Designing a minibinder against NhaX

An arginine near the C-terminus of the bacterial stress response protein NhaX lies close to both an aspartate and an arginine of the starting 63-residue minibinder. It belongs to a target strand that pairs with a binder strand, while a binder helix rests nearby. All structures and binding effects here are computed, not measured.

Target sequence: MYKNILIPTDGSEFCGVAAAEGIQLAKTLGATVTAVHVTLKLSVFEILDVYKPEILWSSHDAEKTQNAMAHVEEGTKVLADKFLSQVEKMANAAGVPCEKVYMPRESPAEGIIKVADRHGCDLIFMASHGRTGLAGELLGSVTKKVLAYSKIPVLVRTSRK

Starting binder: MSRRERRHLSRAERVELALREAARFLLRNPPRRPSEYGALPLVAVFYFGDDPDDAIYLFRRRR

Co-folded model of the target and the binder:
Amino acid sequence: MYKNILIPTDGSEFCGVAAAEGIQLAKTLGATVTAVHVTLKLSVFEILDVYKPEILWSSHDAEKTQNAMAHVEEGTKVLADKFLSQVEKMANAAGVPCEKVYMPRESPAEGIIKVADRHGCDLIFMASHGRTGLAGELLGSVTKKVLAYSKIPVLVRTSRK
Amino acid sequence: MSRRERRHLSRAERVELALREAARFLLRNPPRRPSEYGALPLVAVFYFGDDPDDAIYLFRRRR
Repeated sequence: MYKNILIPTDGSEFCGVAAAEGIQLAKTLGATVTAVHVTLKLSVFEILDVYKPEILWSSHDAEKTQNAMAHVEEGTKVLADKFLSQVEKMANAAGVPCEKVYMPRESPAEGIIKVADRHGCDLIFMASHGRTGLAGELLGSVTKKVLAYSKIPVLVRTSRK
Repeated sequence: MSRRERRHLSRAERVELALREAARFLLRNPPRRPSEYGALPLVAVFYFGDDPDDAIYLFRRRR
């Protein structure tokens, strides 16, 4: 008997389609959903692109640097709640109980495995881009790592592009 | 359901059918603690239509 399905989301359109399908499965099974978002790993280059590099480059002031980093972290948290709330809204509309879990500054695969364990999930339903006709071969490195370390079943939803 | 029978269904109906098939498979095979190490093997595939890339792949420990 499956009781709690973990659904990772990155806020993308395809993750949204997969989440809707995972929620429909949870409803059929009589299971609850745990939605998880693991924070994207940002390099200095990615921070510069998002945060207006002139703020970081022009400052030798430790306070301004700390404020810029705090602003990035706050923005990441706001986006995580937005992505998780999209899944929660779909679950609520389907009458499926849903818990939102934000896992900051973690490897995506490790974050998924940790949340599954901590929240007592017994099934993972995750999206991945797969190659045509290659059952068992997955393009996403996150999915490969989850499959290598998961102690619970994993459903991988694939699509063309 | 056969491929011929599916040609009369909308995509939404095909998705619903595939998810019900996956649910039935899962209920017949409840979760167990794995007794083996290594990556989870592929044990079932549930297609939404004729496109092999439009599917759900189930990975789990064998009994």

Each step mutates the template, meaning the best binder so far, and is compared with it.

Step 1. Problem: Binder loop residue Ala39 grazes the target's Leu147 and Ala148. How does the Ala39 to Pro variant compare in binding? Solution: It is predicted to bind much as the template does. Proline packs against target Ala148, apparently adding too little to matter, and the template stays.

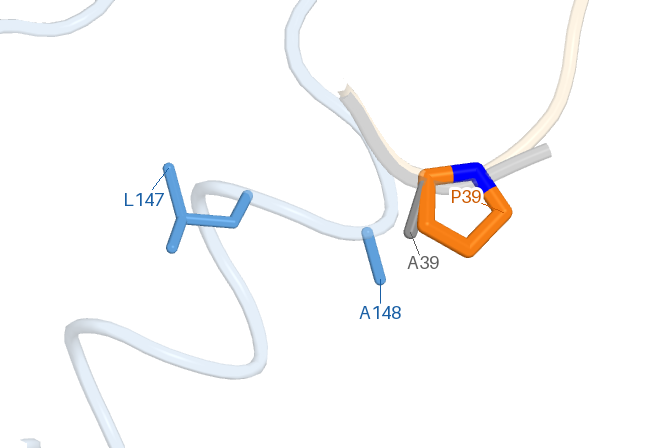
Ala39 to Pro beside target Leu147 and Ala148, with the old side chain gray, the new one orange and target residues blue. These views use one predicted model apiece and draw its polar contacts as dashes; a bond that most other predictions lack is treated as absent in the text.

Step 2. Problem: Phe59, in the binder strand, packs against target Leu147 and Val156 and pairs its backbone with Val154. Does Phe59 to Tyr improve binding? Solution: No, it is predicted to be roughly neutral and is not kept. Tyrosine preserves these contacts, suggesting that the shared aromatic ring does the packing.

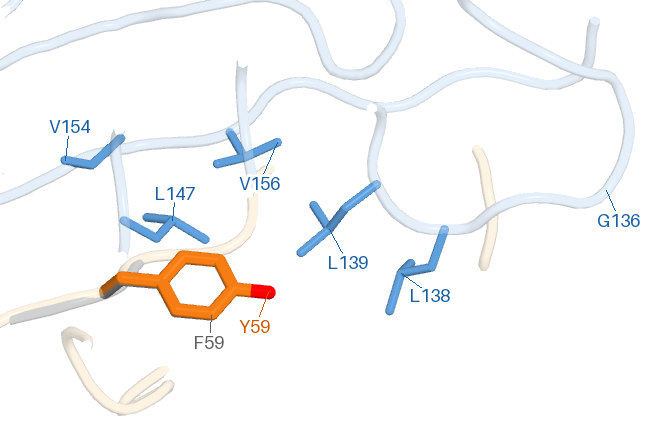
Phe59 to Tyr among target Leu147, Val154 and Val156.

Step 3. Problem: The binder's helical Leu19 rests on target Glu21 and Gln24. Its loop residue Asp53 hydrogen-bonds to target Thr132, Thr158 and Ser159 and packs against Arg160. Do Leu19 to Ala and Asp53 to Lys make it bind better? Solution: No, predicted binding is worse, and both are dropped. The binder cannot be placed reliably. Lost packing or a positive charge near target Arg160 could be responsible, but the effects cannot be separated.

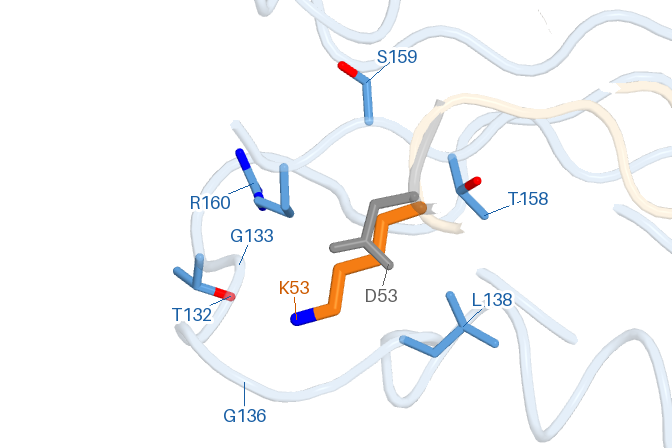
Asp53 to Lys near target Thr132, Thr158, Ser159 and Arg160.

Step 4. Problem: Binder Ala39 only brushes target Leu147 and Ala148. Could Ala39 to Tyr give a tighter hold? Solution: No, the predicted hold stays similar, so alanine remains. The ring leans on target Ala148, which probably offers little surface to bury.

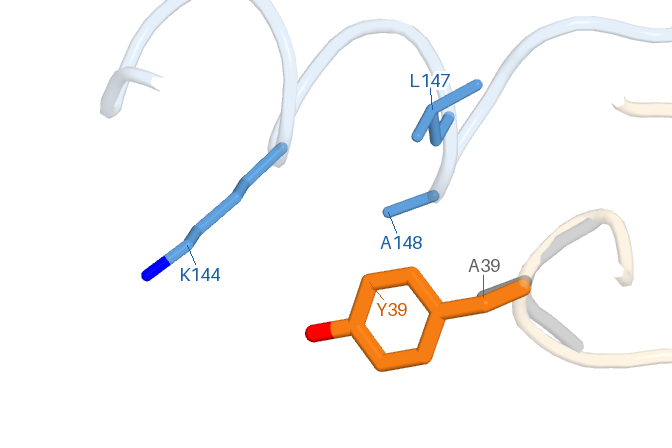
Ala39 to Tyr near target Lys144, Leu147 and Ala148.

Step 5. Problem: Given the same light contact with target Leu147 and Ala148, how does the Ala39 to Asp variant bind? Solution: It is expected to bind about as well as the template, which stands. Aspartate also just skims those residues, so the position seems exposed enough to accept a charge.

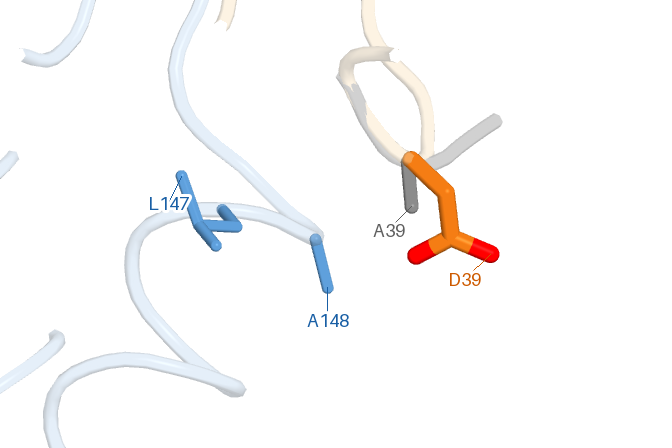
Ala39 to Asp beside target Leu147 and Ala148.

Step 6. Problem: Binder loop residue Phe48 packs against target Glu21 and Arg157, and strand residue Ala55 makes backbone hydrogen bonds to target Thr158. Do Phe48 to Tyr and Ala55 to Ser improve binding? Solution: No, the pair is computed to be about neutral and is set aside. Tyrosine adds a hydrogen bond to target Glu21, serine keeps the backbone bonds, and binder Asp53 gains a salt bridge to target Arg160. Exposed polar contacts may barely repay the water they displace.

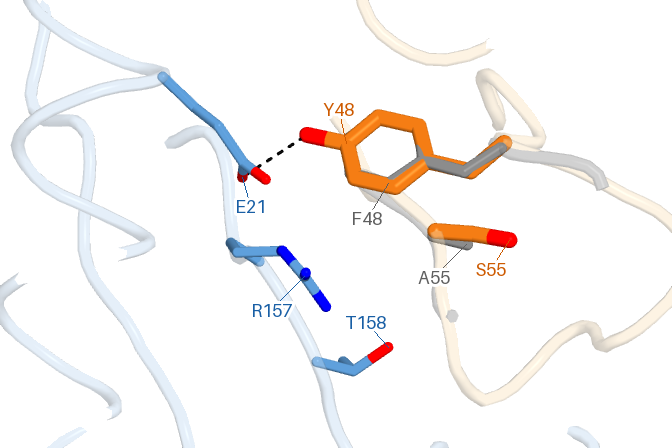
Phe48 to Tyr and Ala55 to Ser with target Glu21, Arg157 and Thr158.

Step 7. Problem: Binder Ala39 grazes target Leu147 and Ala148, while Arg61, in the binder's tail, has no lasting contact. Do Ala39 to Pro and Arg61 to Pro make it bind better? Solution: Yes, predicted binding rises greatly, and this becomes the template. Pro39 still makes little contact, but binder Pro61 and Pro31 now pack against target Pro153, and binder Leu40 against target Ser150. Since Ala39 to Pro alone was neutral, Pro61 probably matters, alone or with Pro39, perhaps by adding nonpolar contact and stiffening the tail.

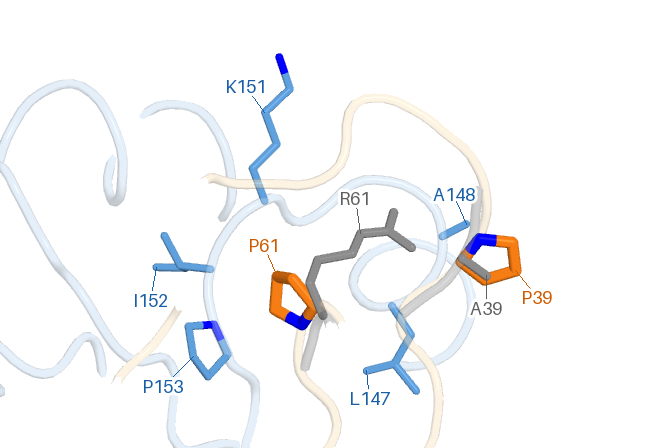
Ala39 to Pro and Arg61 to Pro with target Leu147, Ala148, Ile152 and Pro153.

Step 8. Problem: Binder loop residue Tyr37 has no steady partner on the target. Could Tyr37 to Pro give a tighter hold? Solution: Yes, a tighter hold is predicted, and the mutation joins the template. Proline has no steady partner here either, so contacts do not explain the gain. It may restrict the loop to a useful shape.

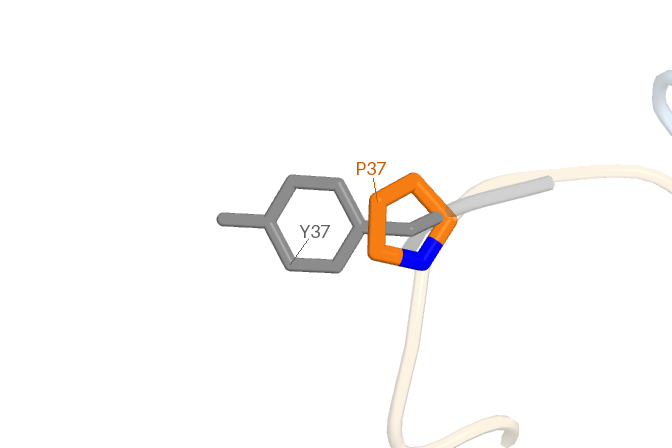
Tyr37 to Pro, with no target residue near enough to draw.

Step 9. Problem: Leu26, on the binder helix, nestles against target Tyr2, Leu25 and Leu123. How does the Leu26 to Trp variant bind? Solution: It is predicted to bind far more weakly than the template and is discarded. No dependable binding arrangement emerges, plausibly because tryptophan is too bulky for this hydrophobic patch.

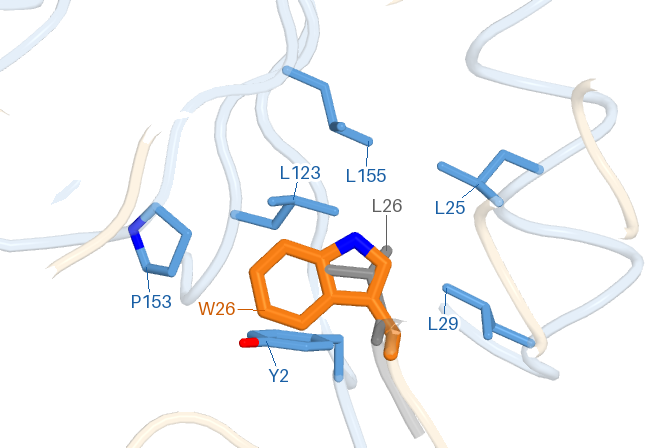
Leu26 to Trp among target Tyr2, Leu25, Leu29 and Leu123.

Step 10. Problem: In the binder strand, Tyr57 packs against target Leu138 and Thr158 and pairs with Val156, while Leu58 rests on target Leu155. Do Tyr57 to Phe and Leu58 to Lys improve binding? Solution: No, predicted binding is much worse, so the template stays. The binder sits differently, with Phe57 merely brushing target Leu155 and Lys58 making no steady contact. Placing a charge against a leucine is a plausible cause, though neither mutation is tested alone.

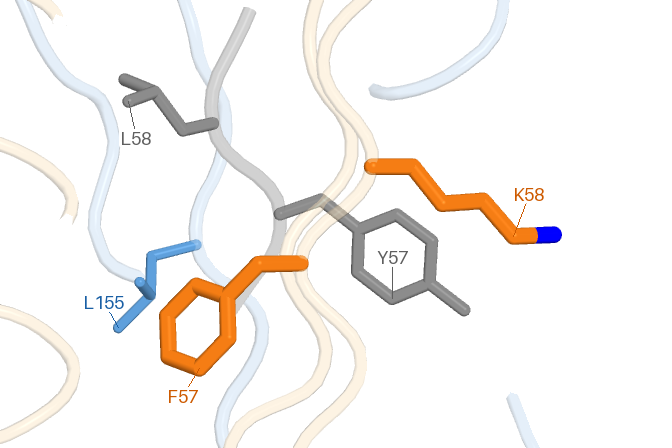
Tyr57 to Phe and Leu58 to Lys near target Leu155, with the old binder overlaid on the new pose.

Step 11. Problem: The binder's helical Leu19 lies against target Glu21 and Gln24. Does Leu19 to Lys make it bind better? Solution: No, it is expected to bind worse, and leucine stays. Lysine touches target Glu21 without forming a salt bridge and loses Gln24. Contacts shift along the helix, with binder Val15 leaving target Glu21, so leucine's branched, nonpolar shape probably seats the helix better.

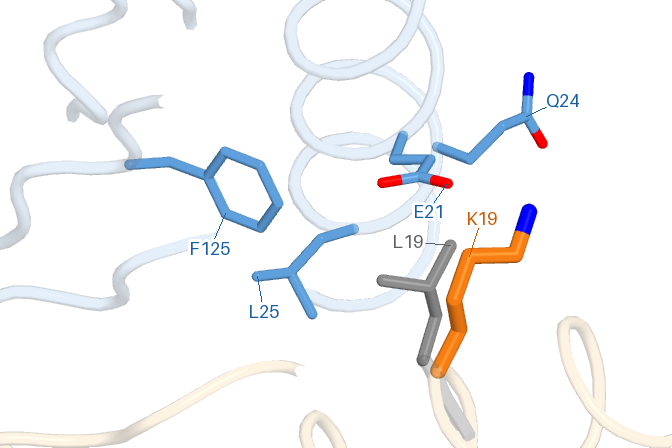
Leu19 to Lys near target Glu21, Gln24 and Leu25.

Step 12. Problem: The binder's helical Ala23 meets target Thr28 and Leu29, and its strand residue Phe59 packs against target Leu147 and Val156. Could Ala23 to Val with Phe59 to Met tighten the hold? Solution: No, a looser hold is predicted, and neither is kept. Valine adds contact with target Leu25, while methionine keeps the backbone pairing but loses target Val156. Either crowding at the helix or loss of the ring could explain it.

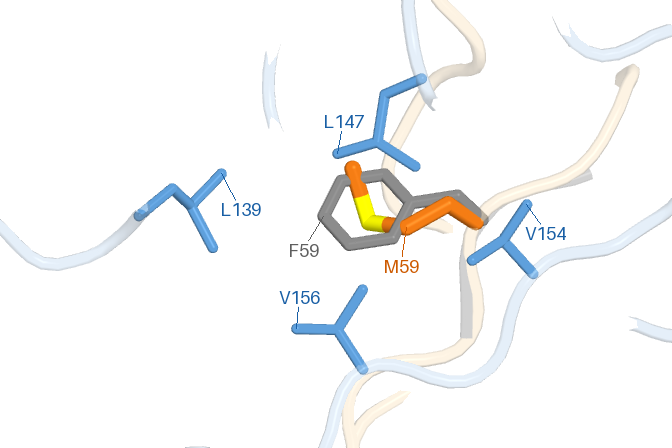
Phe59 to Met among target Leu147, Val154 and Val156.

Step 13. Problem: Binder loop residue Pro34 packs against target Lys151. How does the Pro34 to Ala variant bind? Solution: It is predicted to bind more tightly and becomes the template. Alanine keeps the packing and adds a backbone hydrogen bond with target Lys151, probably through the amide hydrogen that proline lacks. Binder Arg33 also gains a salt bridge to target Asp117, although it approaches the like-charged Lys151.

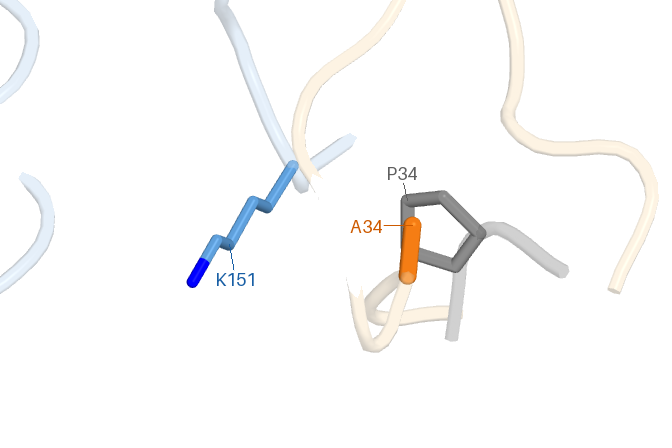
Pro34 to Ala beside target Lys151.

Step 14. Problem: In the binder loop, Asn29 has a backbone hydrogen bond to target Tyr2, and Ala34 has one to target Lys151. Do Asn29 to Asp and Ala34 to Arg improve binding? Solution: No, the modelled effect is roughly neutral, and the template stands. Asp29 only grazes target Tyr2, while Arg34 retains the bond and packing with target Lys151. This fits the idea that the backbone matters most at position 34.

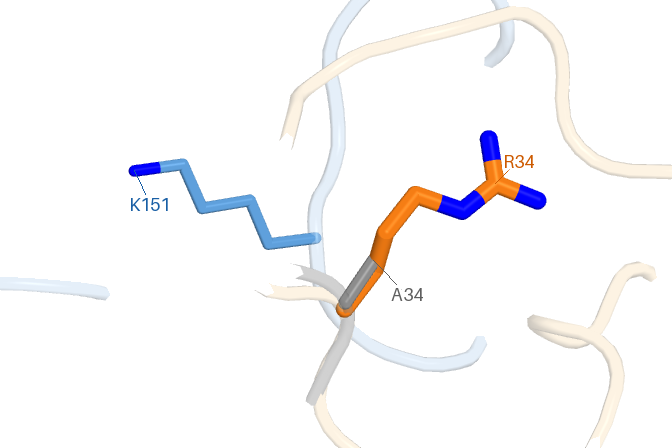
Ala34 to Arg beside target Lys151.

Step 15. Problem: Binder Pro39 skims target Leu147 and Ala148. Binder Asp53, also in a loop, packs against target Leu138 and Arg160 and makes backbone bonds to Thr158 and Ser159. Do Pro39 to Leu and Asp53 to Ser make it bind better? Solution: No, predicted binding stays about the same, and neither is adopted. Leucine packs against target Leu147 and Ala148, while serine keeps the backbone bonds but loses the packing. The effects may be small or may cancel.

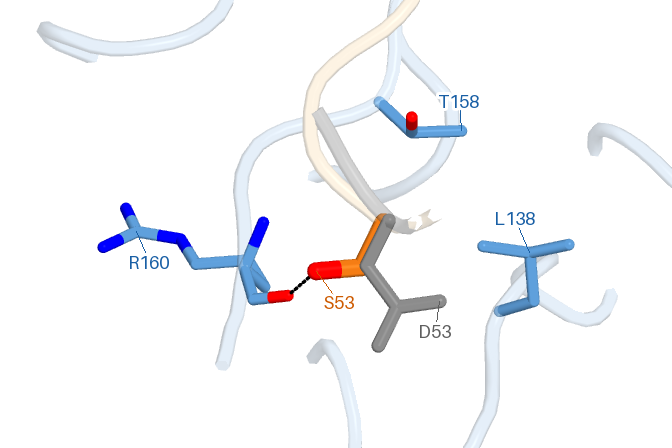
Asp53 to Ser near target Leu138, Thr158 and Arg160.

Step 16. Problem: Binder loop residue Ser35 lightly touches target Lys151. Could Ser35 to Glu give a tighter hold? Solution: No, the predicted hold is similar, so serine stays. Glutamate remains a glancing neighbor of target Lys151 with no salt bridge, suggesting that it mostly faces water.

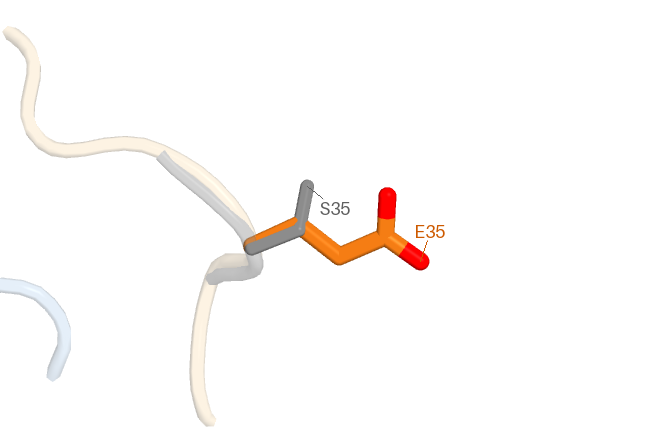
Ser35 to Glu, with no target residue close enough to show.

The best design comes from step 13 and carries Pro34 to Ala, Tyr37 to Pro, Ala39 to Pro and Arg61 to Pro. It is predicted to bind far better than the starting binder.

Final binder: MSRRERRHLSRAERVELALREAARFLLRNPPRRASEPGPLPLVAVFYFGDDPDDAIYLFRPRR

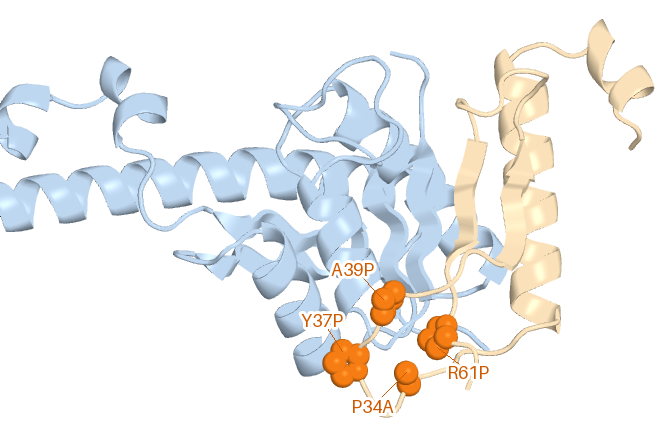
The final complex, with the target pale blue, the binder pale orange and mutated side chains as orange spheres.

The predictions favor a binder strand paired with target Val154, Val156 and Thr158, carrying Tyr57, a hydrophobic Leu58 against target Leu155, and an aromatic ring at position 59. On the binder helix, they favor leucine at position 19 against target Glu21 and Gln24, and at position 26 against target Tyr2 and Leu25.

In the binder loops, the predictions favor a backbone amide hydrogen at position 34, facing target Lys151, and proline at 37 and probably 61. In the final model, binder Pro37 packs against target Tyr149 and Lys151, and binder Pro61 against target Ile152 and Pro153. Binder positions 35 and 39 appear tolerant. The predictions argue against tryptophan at 26 and lysine at 19 and, less certainly because they come only with other mutations, against alanine at 19, valine at 23, lysine at 53 or 58, phenylalanine at 57 and methionine at 59.